# Refining a minibinder against a VRR-NUC domain protein

The target is a VRR-NUC domain-containing protein from Actinomycetes, and the sequence used may be a single domain of it.

Target sequence: MNEHHIEAQLKKAVEASGGLCWKLVCPGTTGVPDRLCLMGGQVVFVEVKAPGKKPRPIQRRRMSQLAAHGFTALVVDSVDGIKEVLDALPAA

The site spans several target strands bearing the hydrophobic residues W22, L24, L36, L38, V43 and F45. Around them lie the charged K23 and R35, a loop through P27 and T29, and a helix that runs to H69, with F71 just beyond. The binder is an 86-residue minibinder.

Starting design: MARRRRRRFFFFFFRRNRDDDDVAIGITIVENGDVTTLFIFVQTEDGELLLFTIRKVGGRTSYRPERVRSARAAERAIRAYARALR

Predicted starting complex, target first:
């Protein structure tokens, strides 16, 4: 199981629930989360890692910046972790 | 409650991505009082540029897409929005 597989499963799960799961690419800014998920007017930023891998310091800083602005940022390193993302996207 | 700051952080560059998906290529967060606005700059697979505005006021969140002609036009729209919040 690798990061790419988990990311694909995340995208599939969010879309199956009626949401959007966009790849987030900010070339001028390092460490942004991999995915931006939207559903029901809510947004969750997701950093996807291979199993057991942790965010790098710059990635943690970016997630903290998002949290300081009131946005949820989560780390997903397993298919089970995708449930946490779906739980953070309120079902309306 | 504690300290309130007007912050504008503009992350975007565009890049054609042939991975067959829409890509969010920049975000900007603007805070003014109790209103937080997230702008998401998206390049579609077909090369269209969209600006999604997600606005959080209290517990309410809403969003809408807006077609823009360029990254510069998106920046102008964001600046105009920030001025209107004054």
């Amino acid at each position: 199981m690798n990061e790419h597989h988990i990311e694909a499963q995340l995208k599939k799960a969010v879309e199956a629930s009626g949401g959007l799961c966009w790849k987030l690419v900010c070339p001028g800014t390092t460490g942004v989360p991999d995915r931006l998920c939207l559903m029901g007017g809510q947004v969750v930023f997701v950093e996807v890692k291979a199993p057991g891998k942790k965010p790098r310091p710059i990635q943690r800083r970016r997630m903290s910046q998002l949290a300081a602005h009131g946005f949820t940022a989560l780390v997903v390193d397993s298919v089970d972790g995708i449930k946490e993302v779906l739980d953070a996207l309120p079902a309306a | 409650m504690a300290r309130r700051r007007r912050r504008r952080f503009f992350f975007f560059f565009f890049r054609r991505n042939r991975d067959d998906d829409d890509v969010a290529i920049g975000i900007t967060i603007v805070e003014n009082g109790d209103v937080t606005t997230l702008f998401i700059f998206v390049q579609t697979e077909d090369g269209e540029l969209l600006l999604f505005t997600i606005r959080k006021v209290g517990g309410r969140t809403s969003y809408r897409p807006e077609r823009v002609r360029s990254a510069r036009a998106a920046e102008r729209a964001i600046r105009a929005y920030a001025r209107a919040l004054r």

All structures and outcomes here are computed predictions, and no binding has been measured. Each variant is built on and compared with the working design, the best so far. Substitutions are always in the binder, and target residues are marked as such.

## 1. D21->R and I29->L

Problem: What follows from D21->R in a loop and I29->L in strand 2?

Solution: The variant is a poorer predicted binder and is dropped. R21 loses the aspartate's contact with target K11, while L29 keeps target H69 but no longer reaches target F71. A positive charge near a lysine and a differently branched side chain could each contribute.

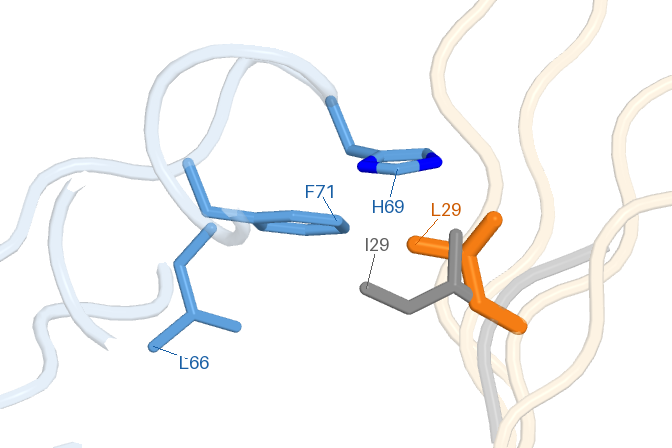
I29->L, with the old side chain in gray, the new one in orange and target L66, H69 and F71 in blue. Only one of the repeated predictions is pictured each time, with dashes for its possible hydrogen bonds; only those that persist from model to model count as bonds in the text.

## 2. F13->L and N17->S

Problem: How do the loop substitutions F13->L and N17->S fare?

Solution: They are predicted to be harmless, but bring no gain and are not kept. F13 rests against target P27 and L13 does not, suggesting that this contact is dispensable. Position 17 has no stable partner either way.

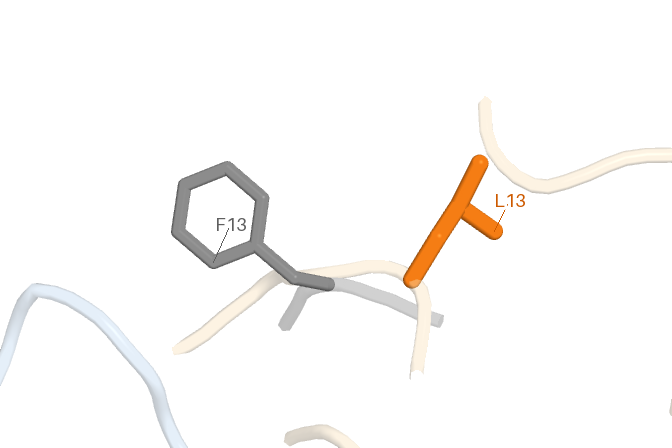
F13->L, with the old binder overlaid on the new pose and no target residue near enough to draw.

## 3. D22->Y and Y63->T

Problem: What happens with D22->Y in a loop and Y63->T in strand 5?

Solution: Predicted binding is about the same, so the starting design stays. Y22 lies against target W22, as the aspartate does, while the smaller T63 only grazes target G41. Binder D20 gains a salt bridge to target R35, but binder A24 loses contact with target W22.

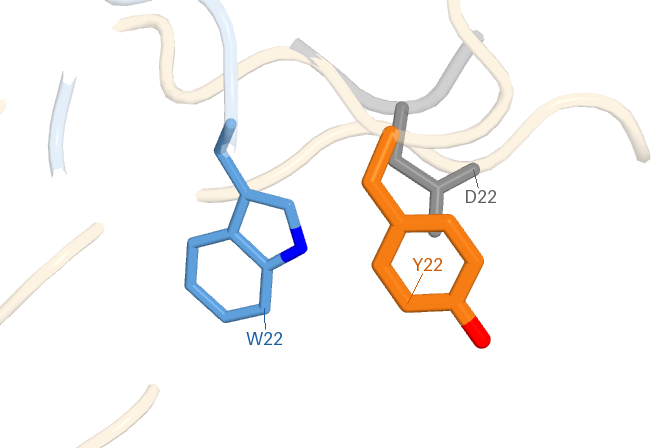
D22->Y beside target W22.

## 4. R8->L and F10->M

Problem: What do R8->L and F10->M do in strand 1?

Solution: This variant is predicted to bind more tightly and becomes the working design. Leucine removes a charge, and methionine replaces a rigid ring with a flexible chain. Neither position steadily touches the target before or after, so the contacts leave the gain unexplained.

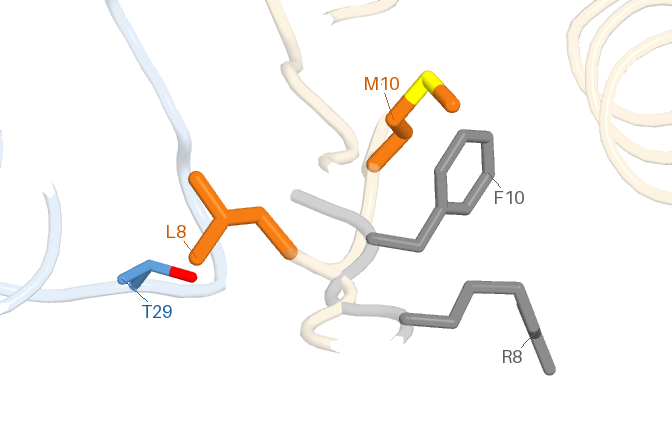
F10->M and R8->L with target T29, the old binder overlaid on the new pose.

## 5. D21->E and I25->V

Problem: How does the design respond to D21->E in a loop and I25->V in strand 2?

Solution: The pair is predicted to be helpful and is carried forward. D21 has no lasting contact at this stage, whereas E21 meets target K11 and forms a salt bridge with target R35. Binder D19 also pairs with target K23. Position 25 only brushes the target in either form, so the glutamate's longer reach is the likelier cause.

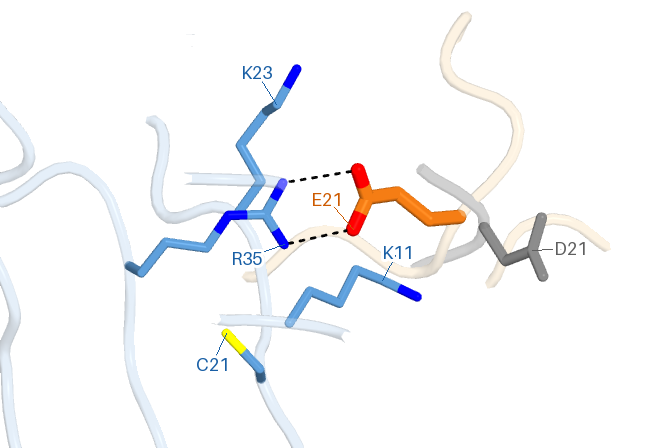
D21->E among target K11, C21, K23 and R35.

## 6. A24->L, I29->V and F52->L

Problem: What comes of A24->L and I29->V in strand 2, with F52->L in strand 4?

Solution: The result is a far poorer predicted binder and is discarded. In the working design, A24 makes backbone hydrogen bonds with target K23 and V25, I29 touches target H69 and F71, and F52 meets target W22. The variant cannot be placed reliably. Leucine may crowd the backbone pairing at position 24, though the other two substitutions also remove hydrophobic bulk.

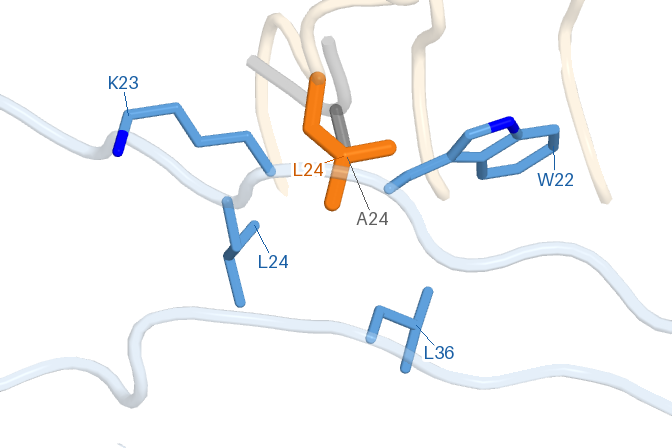
A24->L with target W22, K23, L24 and L36.

## 7. E31->Q, V42->T and K56->R

Problem: What is the effect of E31->Q, V42->T and K56->R, in strands 2, 3 and 4?

Solution: Together they are predicted to be neutral, and they are not adopted. Q31 still hydrogen-bonds to target H69 and adds a bond to its backbone, T42 stays against target W22, and R56 retains target G70 and F71. Similar shapes or charges probably let each fill its predecessor's role.

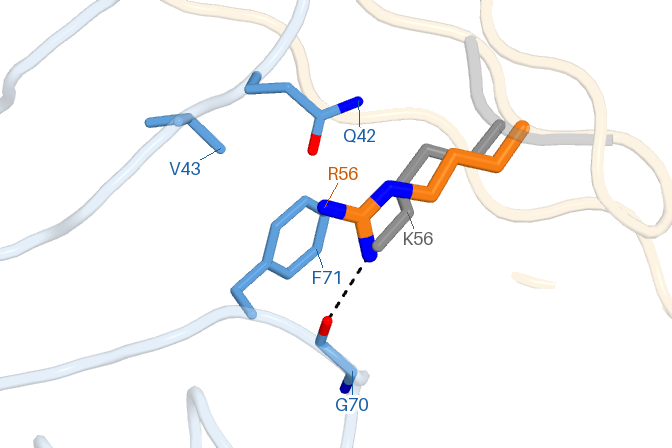
K56->R near target Q42, V43, G70 and F71.

## 8. L38->K, F52->H and I54->D

Problem: How does L38->K in strand 3 fare alongside F52->H and I54->D in strand 4?

Solution: The variant is predicted to bind far more weakly and is rejected. Beforehand, binder L38 touches target V43 and F71, F52 touches target W22, and I54 skims target L38, G41 and V43. No trustworthy arrangement emerges afterwards, plausibly because polar and charged groups are costly to bury against this hydrophobic surface.

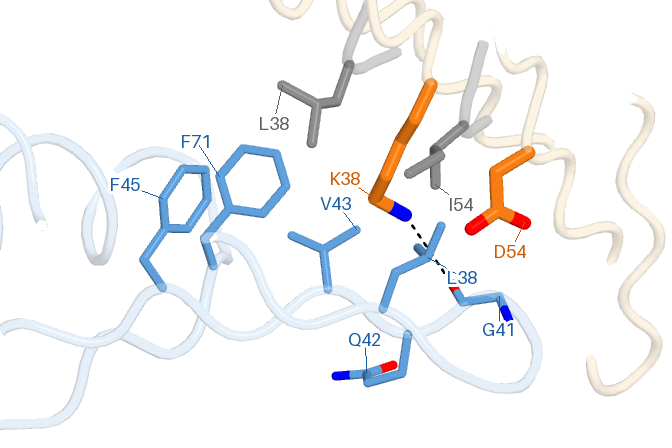
L38->K and I54->D with target L38, V43, F45 and F71 among the residues drawn.

## 9. D22->R and I27->L

Problem: Where do D22->R in a loop and I27->L in strand 2 lead?

Solution: They are predicted to be very harmful, so the working design stands. L27 keeps target F45, and R22 sits more fully against target W22 than the aspartate does, so local contacts do not explain the drop. Elsewhere, binder R15, E21 and A24 lose their packing against target V25, K11 and W22 respectively, which may reflect a shifted fit.

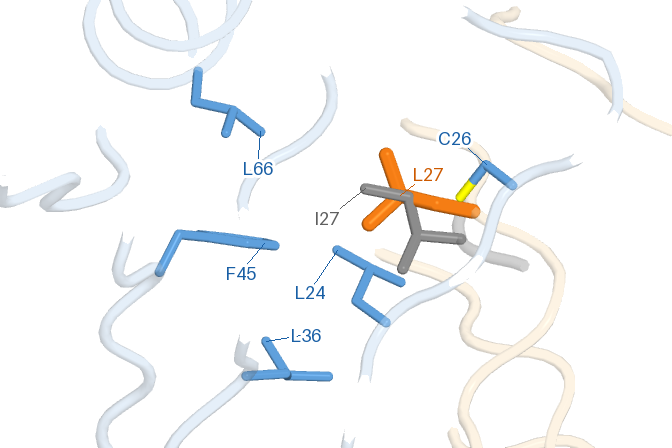
I27->L with target L24, C26, L36, F45 and L66.

## 10. I29->G and K56->Y

Problem: What results from I29->G in strand 2 and K56->Y in strand 4?

Solution: Predicted binding is much weaker, and neither is kept. Y56 preserves the lysine's contacts with target G70 and F71, but G29 gives up target H69 and F71. Glycine is the likelier cause, since it has no side chain to pack and tends to destabilize strands.

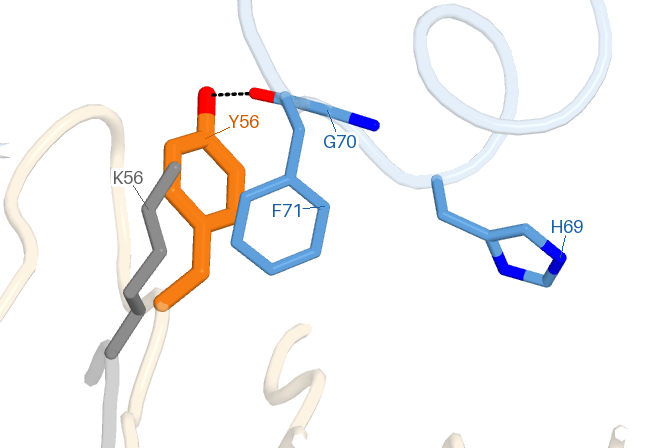
K56->Y beside target H69, G70 and F71.

## 11. F11->G, T61->P and Y63->V

Problem: What do the loop substitutions F11->G and T61->P do together with Y63->V in strand 5?

Solution: They give a better predicted binder, which becomes the working design. G11 trades the ring's packing against target T29 for a hydrogen bond from its backbone. P61 rests on target G41 instead of hydrogen-bonding to it, and V63 retains only a glancing contact there. Glycine's flexibility and proline's rigidity may suit these loops, but their separate effects are unknown.

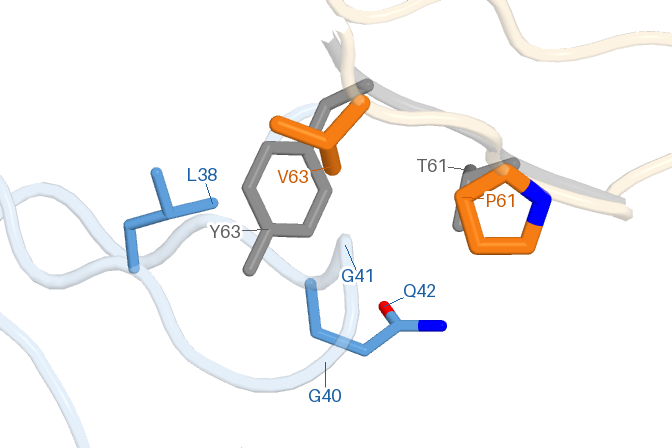
T61->P and Y63->V near target L38, G40, G41 and Q42.

## 12. F14->S and A24->N

Problem: How do F14->S in a loop and A24->N in strand 2 turn out?

Solution: The pair is predicted to be severely harmful and is set aside. In the working design, F14 covers target P27, and A24 nestles against target W22 and L24. The variant's placement is too uncertain to assign contacts. A larger residue may again disturb position 24, although losing the aromatic ring could also matter.

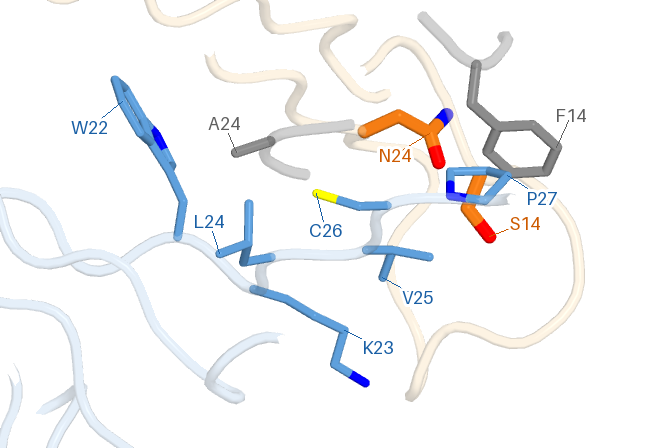
A24->N and F14->S with target W22 through P27, the variant overlaid on the earlier design's pose.

## 13. M10->N and E21->V

Problem: What follows from M10->N in strand 1 and E21->V in a loop?

Solution: This is a much poorer predicted binder and goes no further. By now M10 reaches target T29, V32, R62, Q65 and L66, whereas the shorter, polar N10 merely grazes target T29. V21 loses target K11 and the salt bridge to target R35, and the bridge from binder D19 to target K23 also disappears. Either substitution could account for the decline.

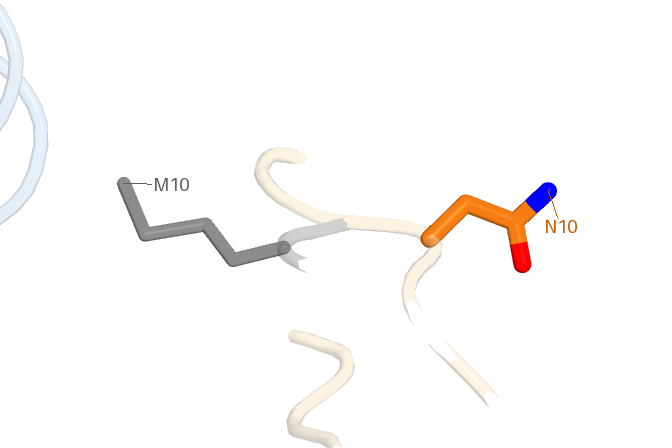
M10->N, with the old binder overlaid on the new pose and no target residue within drawing range.

## 14. L8->R and T36->V

Problem: What happens with L8->R in strand 1 and T36->V in strand 3?

Solution: Predicted binding hardly changes, and the working design is retained. R8 loses the contacts that L8 now makes with target Q65 and H69, which suggests they are not essential. V36, close to threonine in shape, stays against target F71.

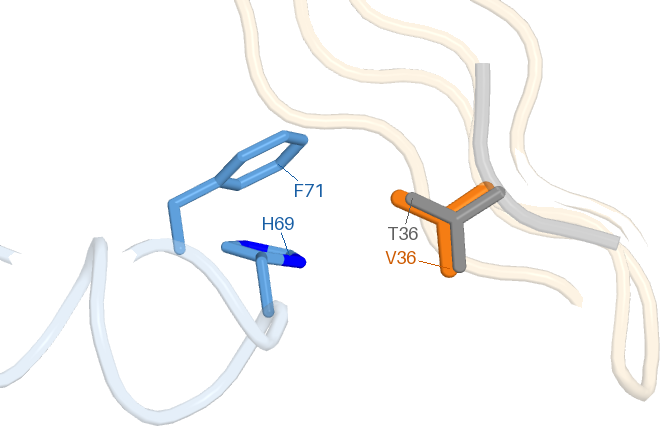
T36->V beside target H69 and F71.

## 15. E31->Y and L38->K

Problem: How does the design take E31->Y in strand 2 and L38->K in strand 3?

Solution: It is predicted to bind far more weakly, so both are dropped. Y31 loses the hydrogen bond to target H69. K38 keeps target F71 but loses target V43, and binder T36 parts from target F71. Both variants containing K38 fare badly, which points to an unwelcome charge, although neither tests it alone.

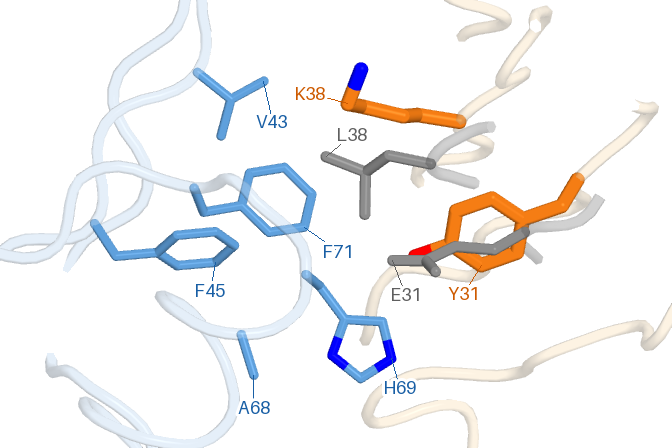
L38->K and E31->Y with target V43, F45, A68, H69 and F71.

## 16. R6->L and P61->A

Problem: What is the effect of R6->L in strand 1 and P61->A in a loop?

Solution: The pair is predicted to be harmless but is not carried forward. L6 loses the arginine's hydrogen bond to the backbone of target A68, while A61 sits against target G41 as proline does. Neither that bond nor the proline ring appears necessary.

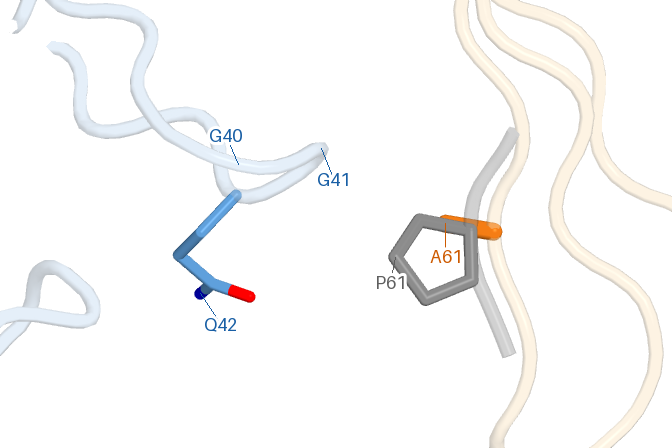
P61->A near target G40, G41 and Q42.

## 17. V23->T and E31->S

Problem: What comes of V23->T and E31->S, both in strand 2?

Solution: Tighter binding is predicted, and this becomes the working design. T23 keeps the valine's contacts with target K23 and V25, while the short S31 gives up the hydrogen bond to target H69. The benefit may be indirect: binder F12 gains a backbone hydrogen bond with target P27, F52 reaches target L38, and E21 shifts its packing from target K11 to target K23.

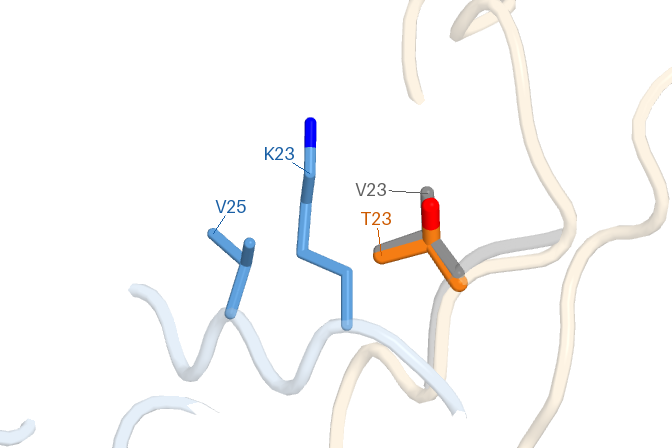
V23->T beside target K23 and V25.

## 18. R15->L and V30->A

Problem: How do R15->L in a loop and V30->A in strand 2 fare?

Solution: They make a poorer predicted binder and are not kept. Neither position holds a stable target contact before or after, so the contacts offer no explanation. An effect on the binder's own fold is possible.

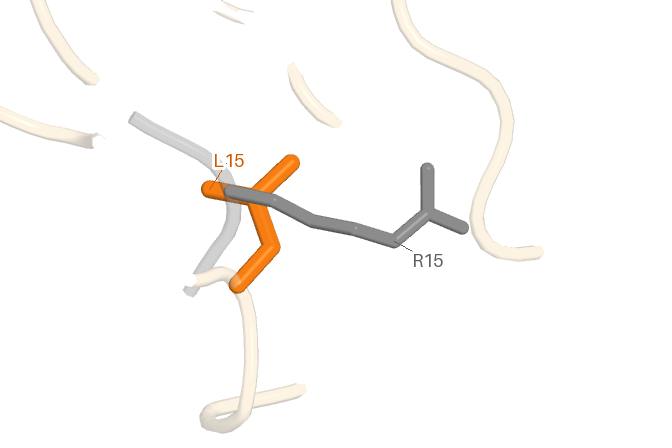
R15->L, with no target residue close enough to appear.

## What the target wants from a binder

The best design is variant 17, a far better predicted binder than the start, with a confidently modelled interface. It carries R8->L, F10->M, F11->G, D21->E, V23->T, I25->V, E31->S, T61->P and Y63->V.

Final design: MARRRRRLFMGFFFRRNRDDEDTAVGITIVSNGDVTTLFIFVQTEDGELLLFTIRKVGGRPSVRPERVRSARAAERAIRAYARALR

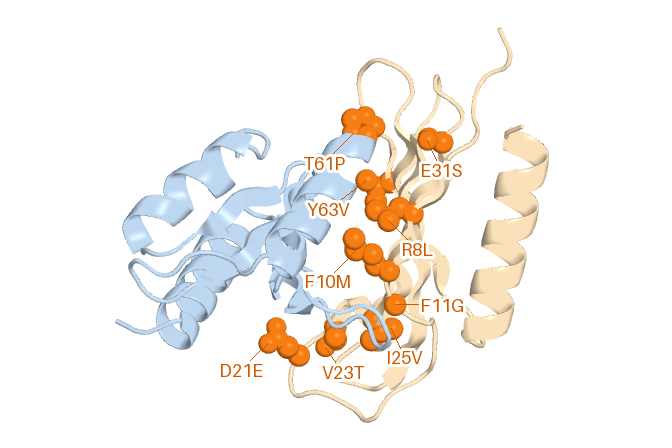
The final complex, with the target in pale blue, the binder in pale orange and side chains that differ from the start as orange spheres.

The predictions favor a hydrophobic binder face over the target's strands and nearby F71. Binder I27 meets target F45, I29 and L38 meet target F71, I40 and F52 meet target W22, and I54 meets target L38. Beside them, the small A24 pairs its backbone with target K23 and V25.

Around that core, they favor a long, nonpolar M10 between the target's T29 loop and its helix, and acidic D19 and E21 opposite target K23 and R35. Binder G11 and F12 add backbone hydrogen bonds to that target loop. Binder positions 36, 42, 56 and 61 appear to tolerate modest changes.

Because substitutions always come in groups here, the warnings are inferences. The predictions disfavor larger side chains at binder position 24, charge at 38 or 54, replacing isoleucine at 27 or 29, a short polar residue at 10, and losing the acid at 21.